# Editing a nanobody against a response regulatory domain

The target was a response regulatory domain-containing protein from the Rhizobium/Agrobacterium group, possibly a single domain of it. The site ran along a strand and took in the helices and loops beside it.

Target sequence: MDIDVQKDRTIVAIAADDAMLRSLAFALGVEGFHVLGCASWRAARPLIAGSVCVIVDVDICRKDADARRSLEDSANRIIVLTDGMPSPEAARNHRLVAKPLEGSDILAEVDRFRRALGTNT

Starting nanobody: EVQLVESGGGVVQPGGSLRLSCVASRIDYSLGSAAWYRQTPGNQRDWLATITFGGSTNYADSVKGRFTVSRDNAKNTVYLQMNSLRPEDTALYYCRDYLYDYWGQGTLVTVSS

This is the structural model for those sequences.
């Protein structure tokens, strides 16, 4: 499902924690991103193709096998928010950002995916 | 279970205007990012516009410049202002909330001379 023509500015954020979703929307919204917050992988699934990238709380991945499978496909452009120091060896097909979040860390990963969209067009 | 409720549909002449509203069926549910879709018989639902919780908007090319999505978070309501309506805008209009992927049952808009 393609939800707009501004794919390079649309981010899907997935977390059960509403405060986390609102924090991401605020921080990334200040930088001009259009953040769509979802409480589950199921709610987010149809939005992924129309986004620059997906930011998903690790708790979603722990609870949802479809989310875990989706981490293995780099075409899904996923950033996982982790509870601690991420293992670099585990992140072949997705990016990792440790919580608690600093805005510059998440923005750097988002910008990496946005620039990649430019090279594929 | 939360259901969205659309209102404001009706019959209007070409060139006319309508304003649609969308609210949640439960007063304790705050709308997240929301979107408007429409559906004509025999076709898939077409995306029209999205508004984030923070108020950023995006539009399908077919409605850009004619439709405006907005929200009033104090009233927990999302709106679709439809101007310069055409017969091809005749459809069942749905509100969608992305947080849990809730939908309404739709409100009918008929544009007819």
């Amino acid at each position: 499902m393609d939800i707009d023509v501004q794919k390079d500015r649309t981010i899907v954020a997935i977390a059960a924690d509403d405060a986390m979703l609102r924090s991401l929307a605020f921080a990334l919204g200040v930088e001009g991103f259009h953040v769509l917050g979802c409480a589950s992988w199921r709610a987010a699934r149809p939005l992924i193709a129309g986004s620059v990238c997906v930011i998903v709380d690790v708790d979603i991945c722990r609870k949802d096998a479809d989310a875990r499978r989706s981490l293995e496909d780099s075409a899904n452009r996923i950033i996982v928010l982790t509870d601690g120091m991420p293992s670099p060896e585990a992140a072949r097909n997705h990016r990792l950002v440790a919580k608690p979040l600093e805005g510059s860390d998440i923005l750097a990963e988002v910008d990496r995916f946005r620039r990649a969209l430019g090279t594929n067009t | 279970e939360v259901q969205l409720v659309e209102s404001g549909g009706g019959v209007v002449q070409p060139g006319g205007s309508l304003r649609l509203s969308c609210v949640a069926s439960r007063i304790d549910y705050s709308l997240g990012s929301a979107a408007w879709y429409r559906q004509t018989p025999g076709n898939q639902r077409d995306w029209l516009a999205t508004i984030t919780f923070g108020g950023s908007t995006n539009y399908a090319d077919s409605v850009k410049g004619r439709f405006t999505v907005s929200r009033d978070n104090a009233k927990n309501t999302v709106y679709l202002q439809m101007n310069s309506l055409r017969p091809e805008d005749t459809a069942l209009y749905y509100c969608r909330d992305y947080l849990y992927d809730y939908w309404g049952q739709g409100t009918l808009v008929t544009v007819s001379s």

Numbering is sequential along each chain and follows no antibody scheme. All structures and outcomes were computed, and none was tested experimentally.

At the start, the binder's Ser33 in CDR1 hydrogen-bonded to the backbone of target Val35. CDR2 touched target Asp4, Arg22 and His34, while CDR3 covered target Leu36, Cys38, Ala39, Ala43 and Leu47. Each mutant was made from, and compared with, the best design so far, called the template.

## Tyrosine in place of Leu99

Predicted binding worsened with tyrosine in place of Leu99 in CDR3. Leucine had rested against target Cys38 and Ala39, sharing a backbone hydrogen bond with the latter. The mutant had no reliable pose, perhaps because a rigid ring fitted poorly there.

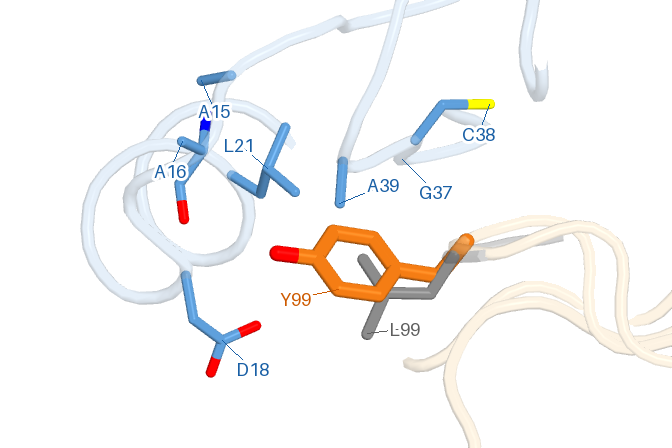
Tyrosine in place of Leu99, laid onto the template's pose near target Cys38 and Ala39, with the old side chain gray, the new one orange and target residues blue. Here and below, any dashes link polar atoms that lie close in one sampled model; the text follows the consensus of the predictions, so the two can differ.

## Methionine in place of Thr52 and Tyr100

With methionine in place of both Thr52 in CDR2 and Tyr100 in CDR3, the binder was expected to bind less tightly. Threonine had touched target His34, and tyrosine target Ala39. No dependable pose emerged, and neither edit could be singled out.

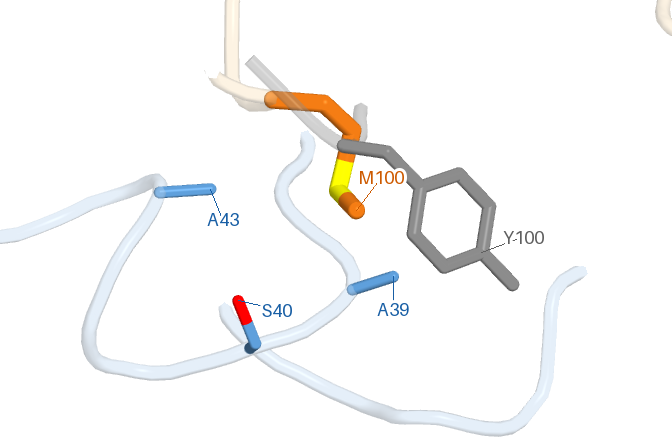
Methionine in place of Tyr100, laid onto the template's pose near target Ala39, Ser40 and Ala43.

## Aspartate in place of Thr52, arginine in place of Leu99

Swapping in aspartate in place of Thr52 and arginine in place of Leu99 gave a stronger predicted binder. Aspartate traded contact with target His34 for a hydrogen bond to the target's Val35 backbone. Arginine lay along target Leu21, made a salt bridge with Asp18 and formed backbone hydrogen bonds with Gly37 and Ala39, though it approached the like-charged target Arg22.

The binder's Ser33 gained a bond to the target's Gly37 backbone but left Leu36, and its Asn58 lost the bond to target Asp4. The added polar pairings plausibly outweighed these losses, and both edits entered the template.

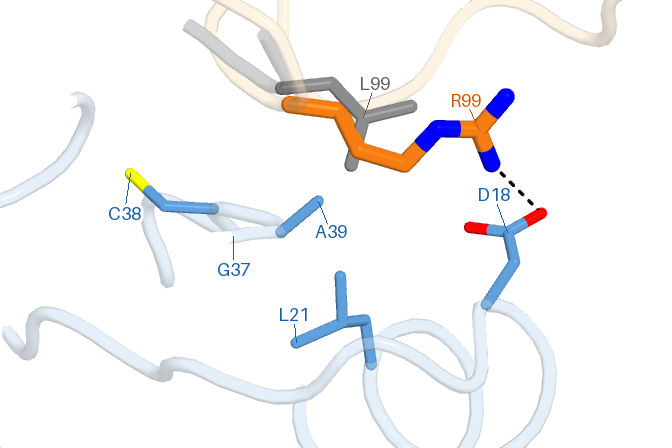
Arginine in place of Leu99, with target Asp18, Leu21, Gly37 and Ala39.

## Glutamine in place of Ser33, methionine in place of Phe53

Glutamine in place of Ser33 with methionine in place of Phe53 greatly weakened the modelled interaction. Serine had bonded to the target backbone at Val35 and Gly37, and phenylalanine had leaned on target Arg22 and Phe26. The mutant could not be placed with confidence. Either crowding at the strand or loss of the ring might have been responsible.

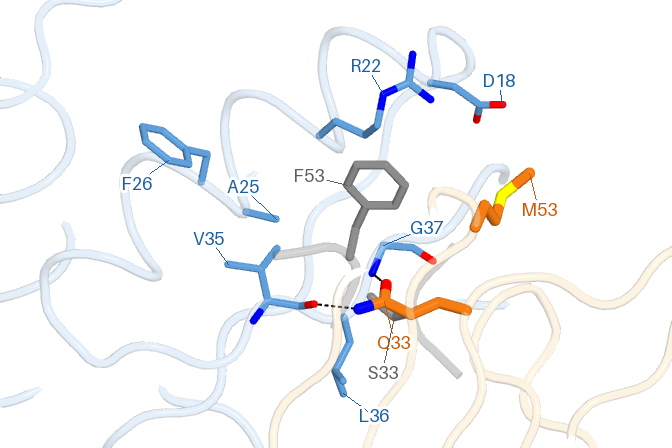
Glutamine in place of Ser33 and methionine in place of Phe53, with target Arg22, Phe26, Val35 and Gly37.

## Arginine in place of Ser30, tyrosine in place of Arg99

Predicted binding fell sharply with arginine in place of Ser30 in CDR1 and tyrosine in place of Arg99, and the pose became uncertain. Serine had grazed target Arg22, so arginine risked repulsion, while tyrosine could not keep the salt bridge with target Asp18. Either could have contributed.

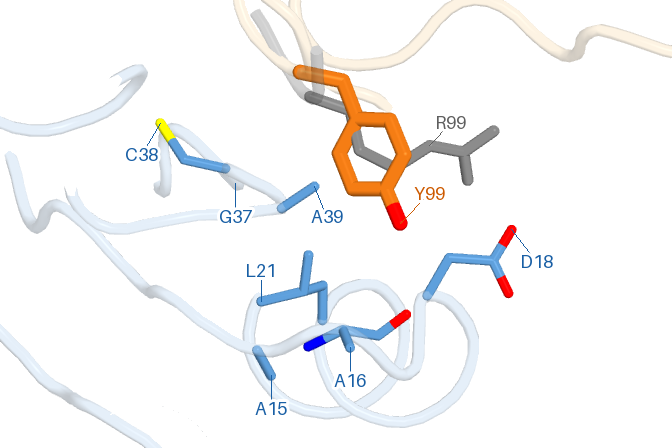
Tyrosine in place of Arg99, with target Asp18, Leu21 and Ala39.

## Proline in place of Thr57

With proline in place of Thr57 in CDR2, the binder was expected to bind far less tightly. Threonine had only brushed target His34, yet no trustworthy pose remained. Proline lacks an amide hydrogen and restricts the backbone, so it may have disturbed CDR2 itself.

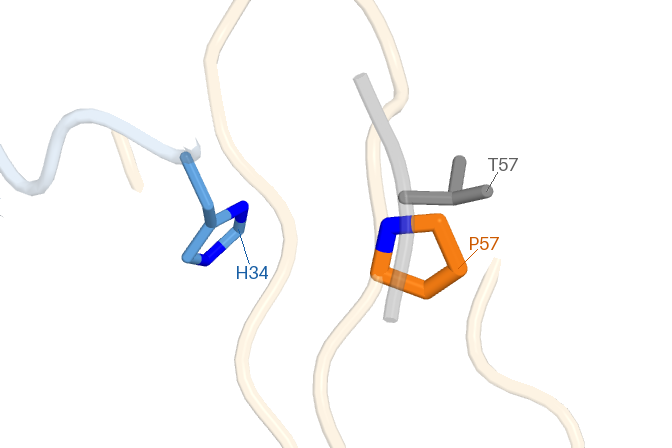
Proline in place of Thr57, with target His34.

## Isoleucine in place of Asn58

Isoleucine in place of Asn58 in CDR2 produced a stronger predicted binder and was carried forward. It kept asparagine's contact with target His34 and added Gln6, while the binder's framework Trp47 moved from target Val5 to Met1 and Asp2. Asparagine had already lost its hydrogen bond to the target, so a nonpolar side chain probably offered better packing at little cost.

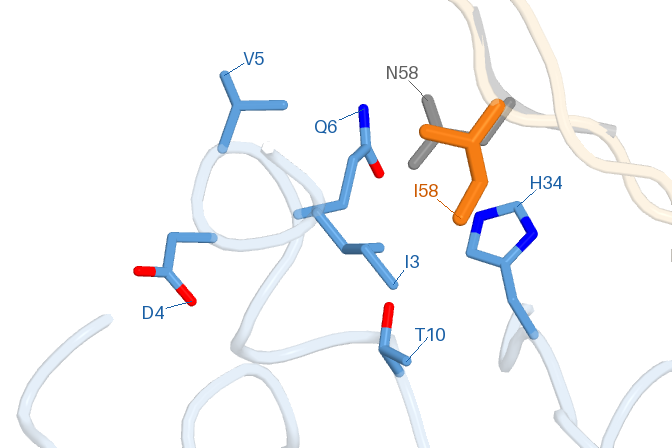
Isoleucine in place of Asn58, with target Gln6 and His34.

## Isoleucine in place of Asp52

Isoleucine in place of Asp52 weakened the modelled interaction. It touched target His34 but could not reproduce aspartate's hydrogen bond to the Val35 backbone, and the binder's Ser33 lost its bond to target Gly37. A new bond from framework Tyr37 to target Asp2 apparently did not compensate.

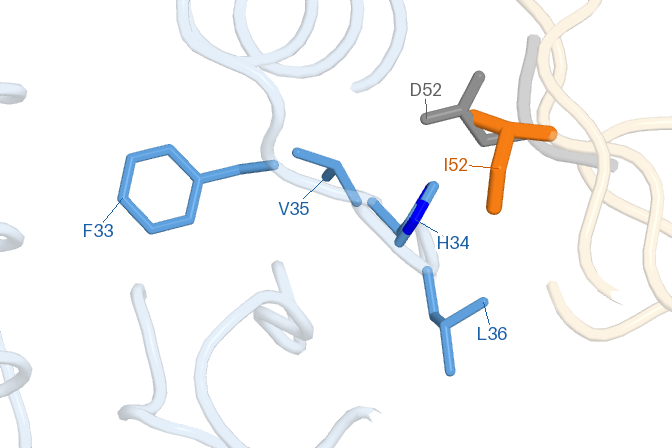
Isoleucine in place of Asp52, with target His34 and Val35.

## Serine in place of Asp101

Predicted binding held about level with serine in place of Asp101 in CDR3. Neither residue contacted the target consistently, which probably explained the indifference. The template kept aspartate.

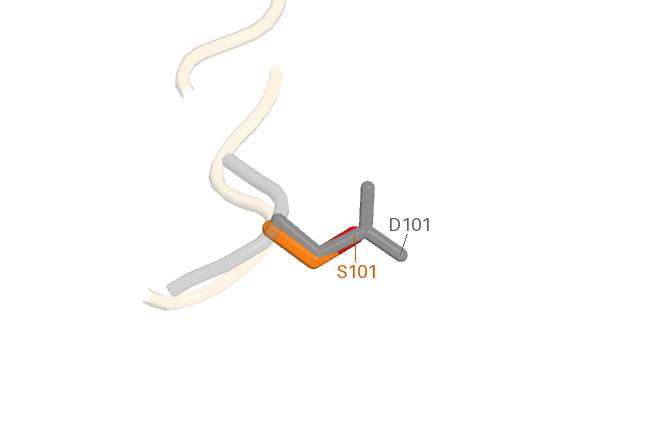
Serine in place of Asp101, with no target residue near enough to draw.

## Leucine in place of Phe53, phenylalanine in place of Tyr98

With leucine in place of Phe53 and phenylalanine in place of Tyr98, the binder was expected to bind less tightly. Leucine kept target Arg22 but exchanged Phe26 for Leu21, while the ring at 98 still met target Leu36 and Leu47. The binder's Arg99 lost its contact with target Leu21 and its salt bridge with Asp18. That was a likely cost, though traceable to neither edit alone.

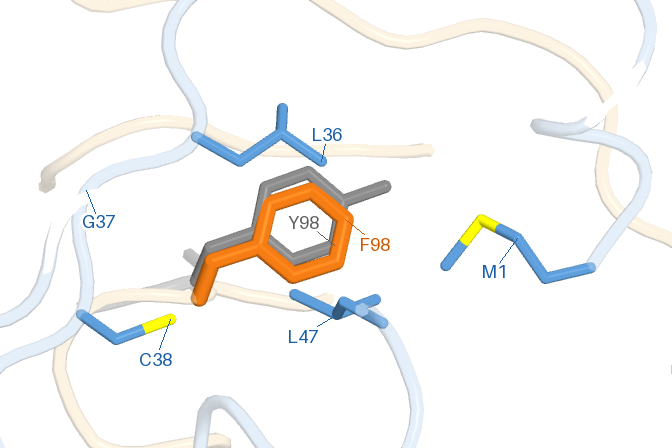
Phenylalanine in place of Tyr98, with target Leu36 and Leu47.

## Glycine in place of Ala34

Glycine in place of Ala34 in CDR1 gave a much weaker predicted binder. Neither residue had lasting contact with the target, but the neighbouring Ser33 lost its bond to target Val35, and the binder's Trp47 left target Met1 and Asp2. Glycine's flexibility may have loosened the support for Ser33.

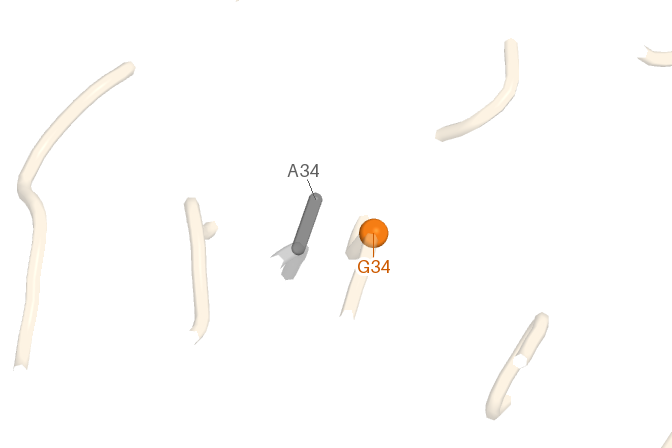
Glycine in place of Ala34, with no target residue near enough to draw.

## Serine in place of Gly54

Serine in place of Gly54 in CDR2 strengthened the modelled interaction and joined the template. Glycine had scarcely reached target Ala25 and Phe26, whereas serine sat against both. A small side chain seemed to fill a gap beside that helix, although the binder's Trp47 lost touch with target Met1.

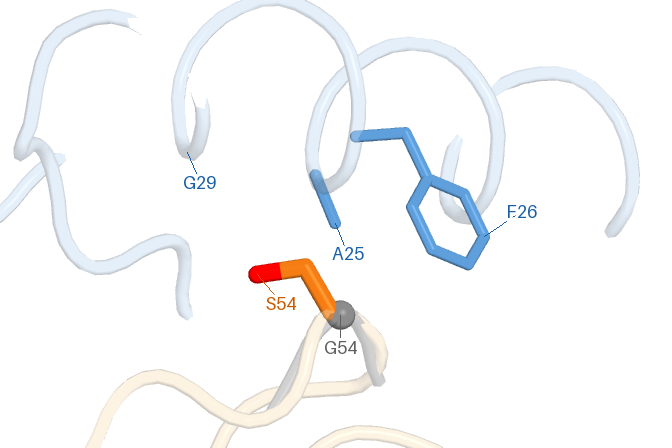
Serine in place of Gly54, with target Ala25, Phe26 and Gly29.

## Isoleucine in place of Asp52, alongside Ser54

Predicted binding worsened with isoleucine in place of Asp52 on this template too. Like aspartate, it touched target His34 and Val35, but the hydrogen bond was gone, as were both of binder Ser33's bonds to the strand. New contacts with target Ile3 and Ala43 seemed a poor substitute.

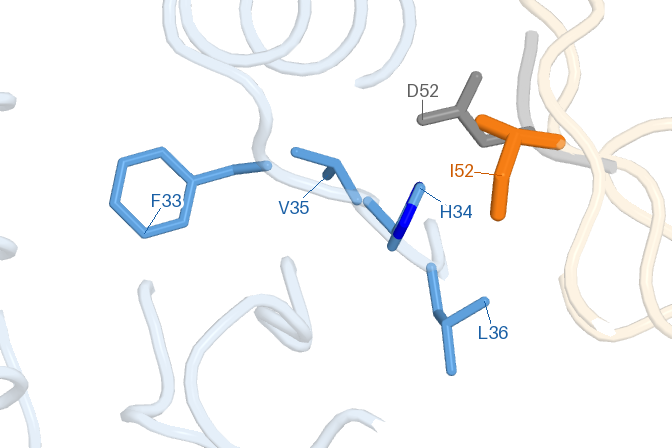
Isoleucine in place of Asp52, with target Phe33, His34, Val35 and Leu36.

## Leucine in place of Asp52

With leucine in place of Asp52, the binder was expected to bind less tightly. Leucine touched only target His34, and the same hydrogen bonds disappeared. The pose shifted, pairing binder Arg45 with the target's Met1 backbone and binder Arg96 with target Asp2. Position 52 appeared to need a polar group to help hold the binder on the strand.

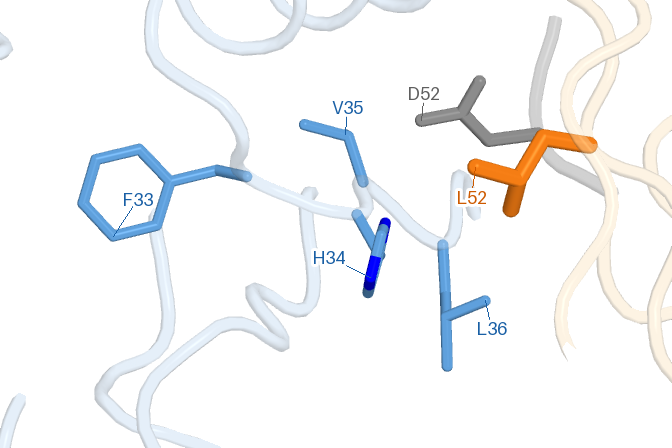
Leucine in place of Asp52, with target His34 and Val35.

## Proline in place of Thr57, alongside Ser54

Proline in place of Thr57 again gave a much weaker predicted binder. Like threonine, it skimmed target His34. The binder's Ser54 lost target Ala25 and its Trp47 gained target Ile3, changes too small to explain the drop. Backbone strain remained a possibility.

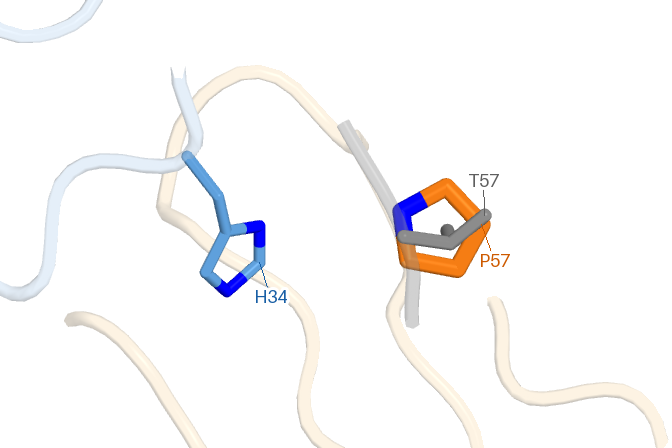
Proline in place of Thr57, beside target His34.

## Glycine in place of Ala34, alongside Ser54

Glycine in place of Ala34 greatly weakened the modelled interaction once more, this time leaving no reliable pose. Since alanine made no regular contact with the target, its role was probably structural.

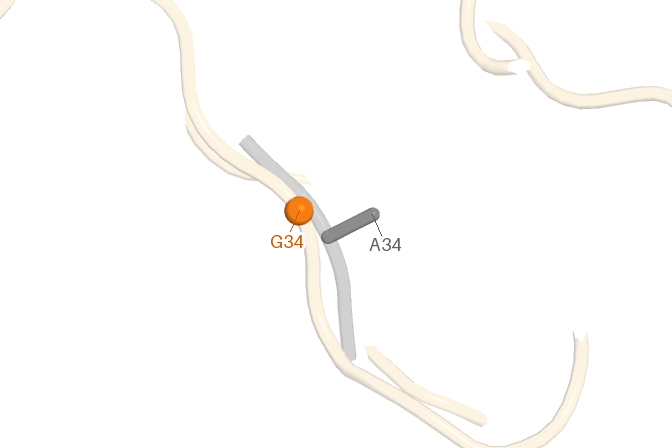
Glycine in place of Ala34, with no target residue within drawing distance.

## Isoleucine in place of Leu31, serine in place of Asp101

Predicted binding dropped steeply with isoleucine in place of Leu31 in CDR1 and serine in place of Asp101. Position 31 stayed off the target, and position 101, which had grazed target Ala43, now grazed Arg42 too. The binder's Arg96 bonded to the target's Ala43 backbone, but its Asp52 and Ser54 lost packing against target Val35 and Ala25, respectively. Serine alone had been neutral on an earlier template, which cast suspicion on isoleucine without proving it responsible.

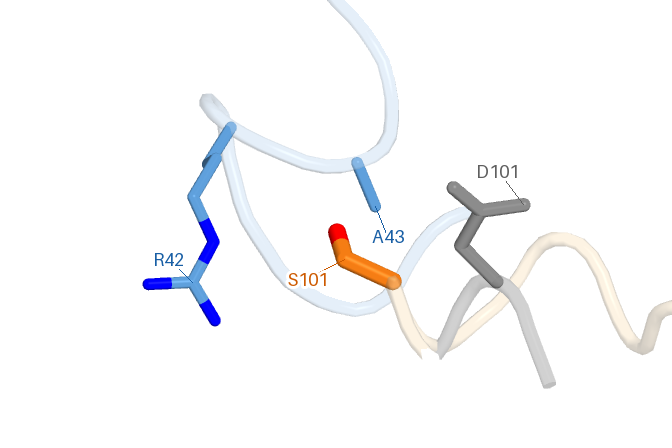
Serine in place of Asp101, with target Arg42 and Ala43.

## Phenylalanine in place of Gly32

With phenylalanine in place of Gly32 in CDR1, the binder was expected to bind less tightly. Glycine had made no consistent contact, whereas the ring met target Leu21, Arg22 and Gly37, and the binder's Arg99 no longer sat close to Arg22. These apparent gains did not explain the result, though the loop may have needed glycine's backbone freedom.

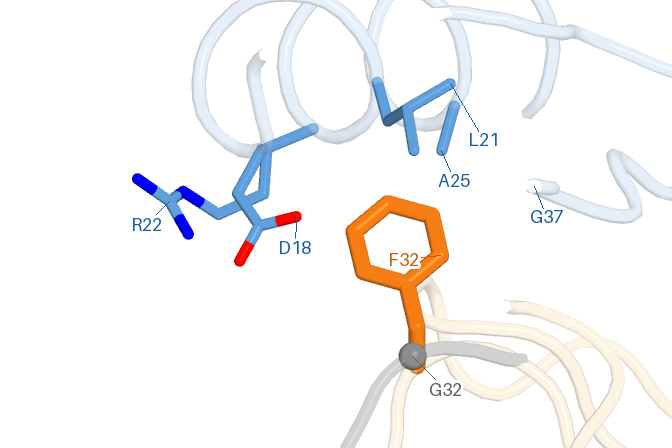
Phenylalanine in place of Gly32, with target Leu21, Arg22 and Gly37.

## Glutamate in place of Asp101

Glutamate in place of Asp101 gave a much weaker predicted binder. Where aspartate had just brushed target Ala43, glutamate bonded to its backbone and made a salt bridge with target Arg42. However, the binder's Asp52 and Ser54 again lost packing against target Val35 and Ala25. Reaching toward Arg42 may have drawn CDR2 out of its seat.

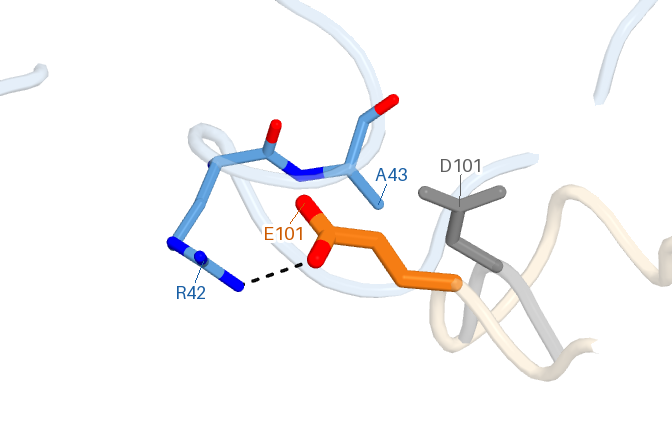
Glutamate in place of Asp101, with target Arg42 and Ala43.

## The final design

The best design carried aspartate in place of Thr52, serine in place of Gly54, isoleucine in place of Asn58 and arginine in place of Leu99. Its predicted binding was far better than the starting nanobody's, with moderate confidence in the interface.

Final sequence: EVQLVESGGGVVQPGGSLRLSCVASRIDYSLGSAAWYRQTPGNQRDWLATIDFSGSTIYADSVKGRFTVSRDNAKNTVYLQMNSLRPEDTALYYCRDYRYDYWGQGTLVTVSS

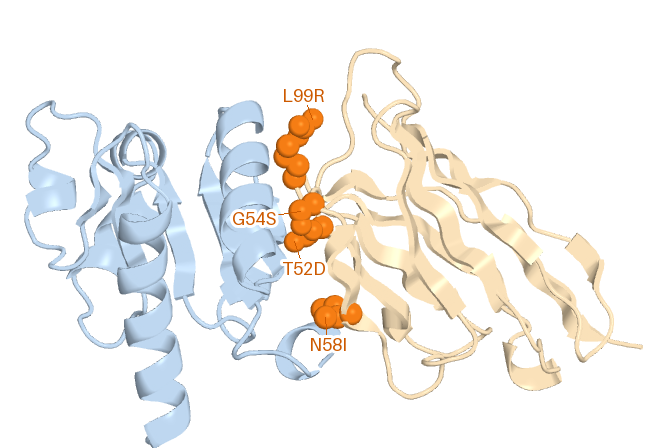
The final complex, with the target pale blue, the binder pale orange and side chains that differ from the start as orange spheres.

## What the predictions favored

The predictions favored a binder that hydrogen-bonded along the target's backbone from Val35 to Ala39. This took the small hydroxyl of binder Ser33, the short polar side chain of Asp52 and the backbone of Arg99, whose long, positive side chain also reached target Asp18.

Around that core, they favored a small serine at binder position 54 against target Ala25 and Phe26, and a nonpolar isoleucine at 58 against target Gln6 and His34. The binder's Thr50 and Ser56 also met target His34. Aromatic rings remained at binder position 53 (against target Arg22 and Phe26), 98 (Leu36 and Leu47) and 100 (Ala39), though none was tested alone.

On the binder, the predictions disfavored isoleucine or leucine at 52, tyrosine at 99, proline at 57, glycine at 34, phenylalanine at 32 and glutamate at 101. Extra contacts at the rim did not pay when they came with a loss of contacts on the central strand.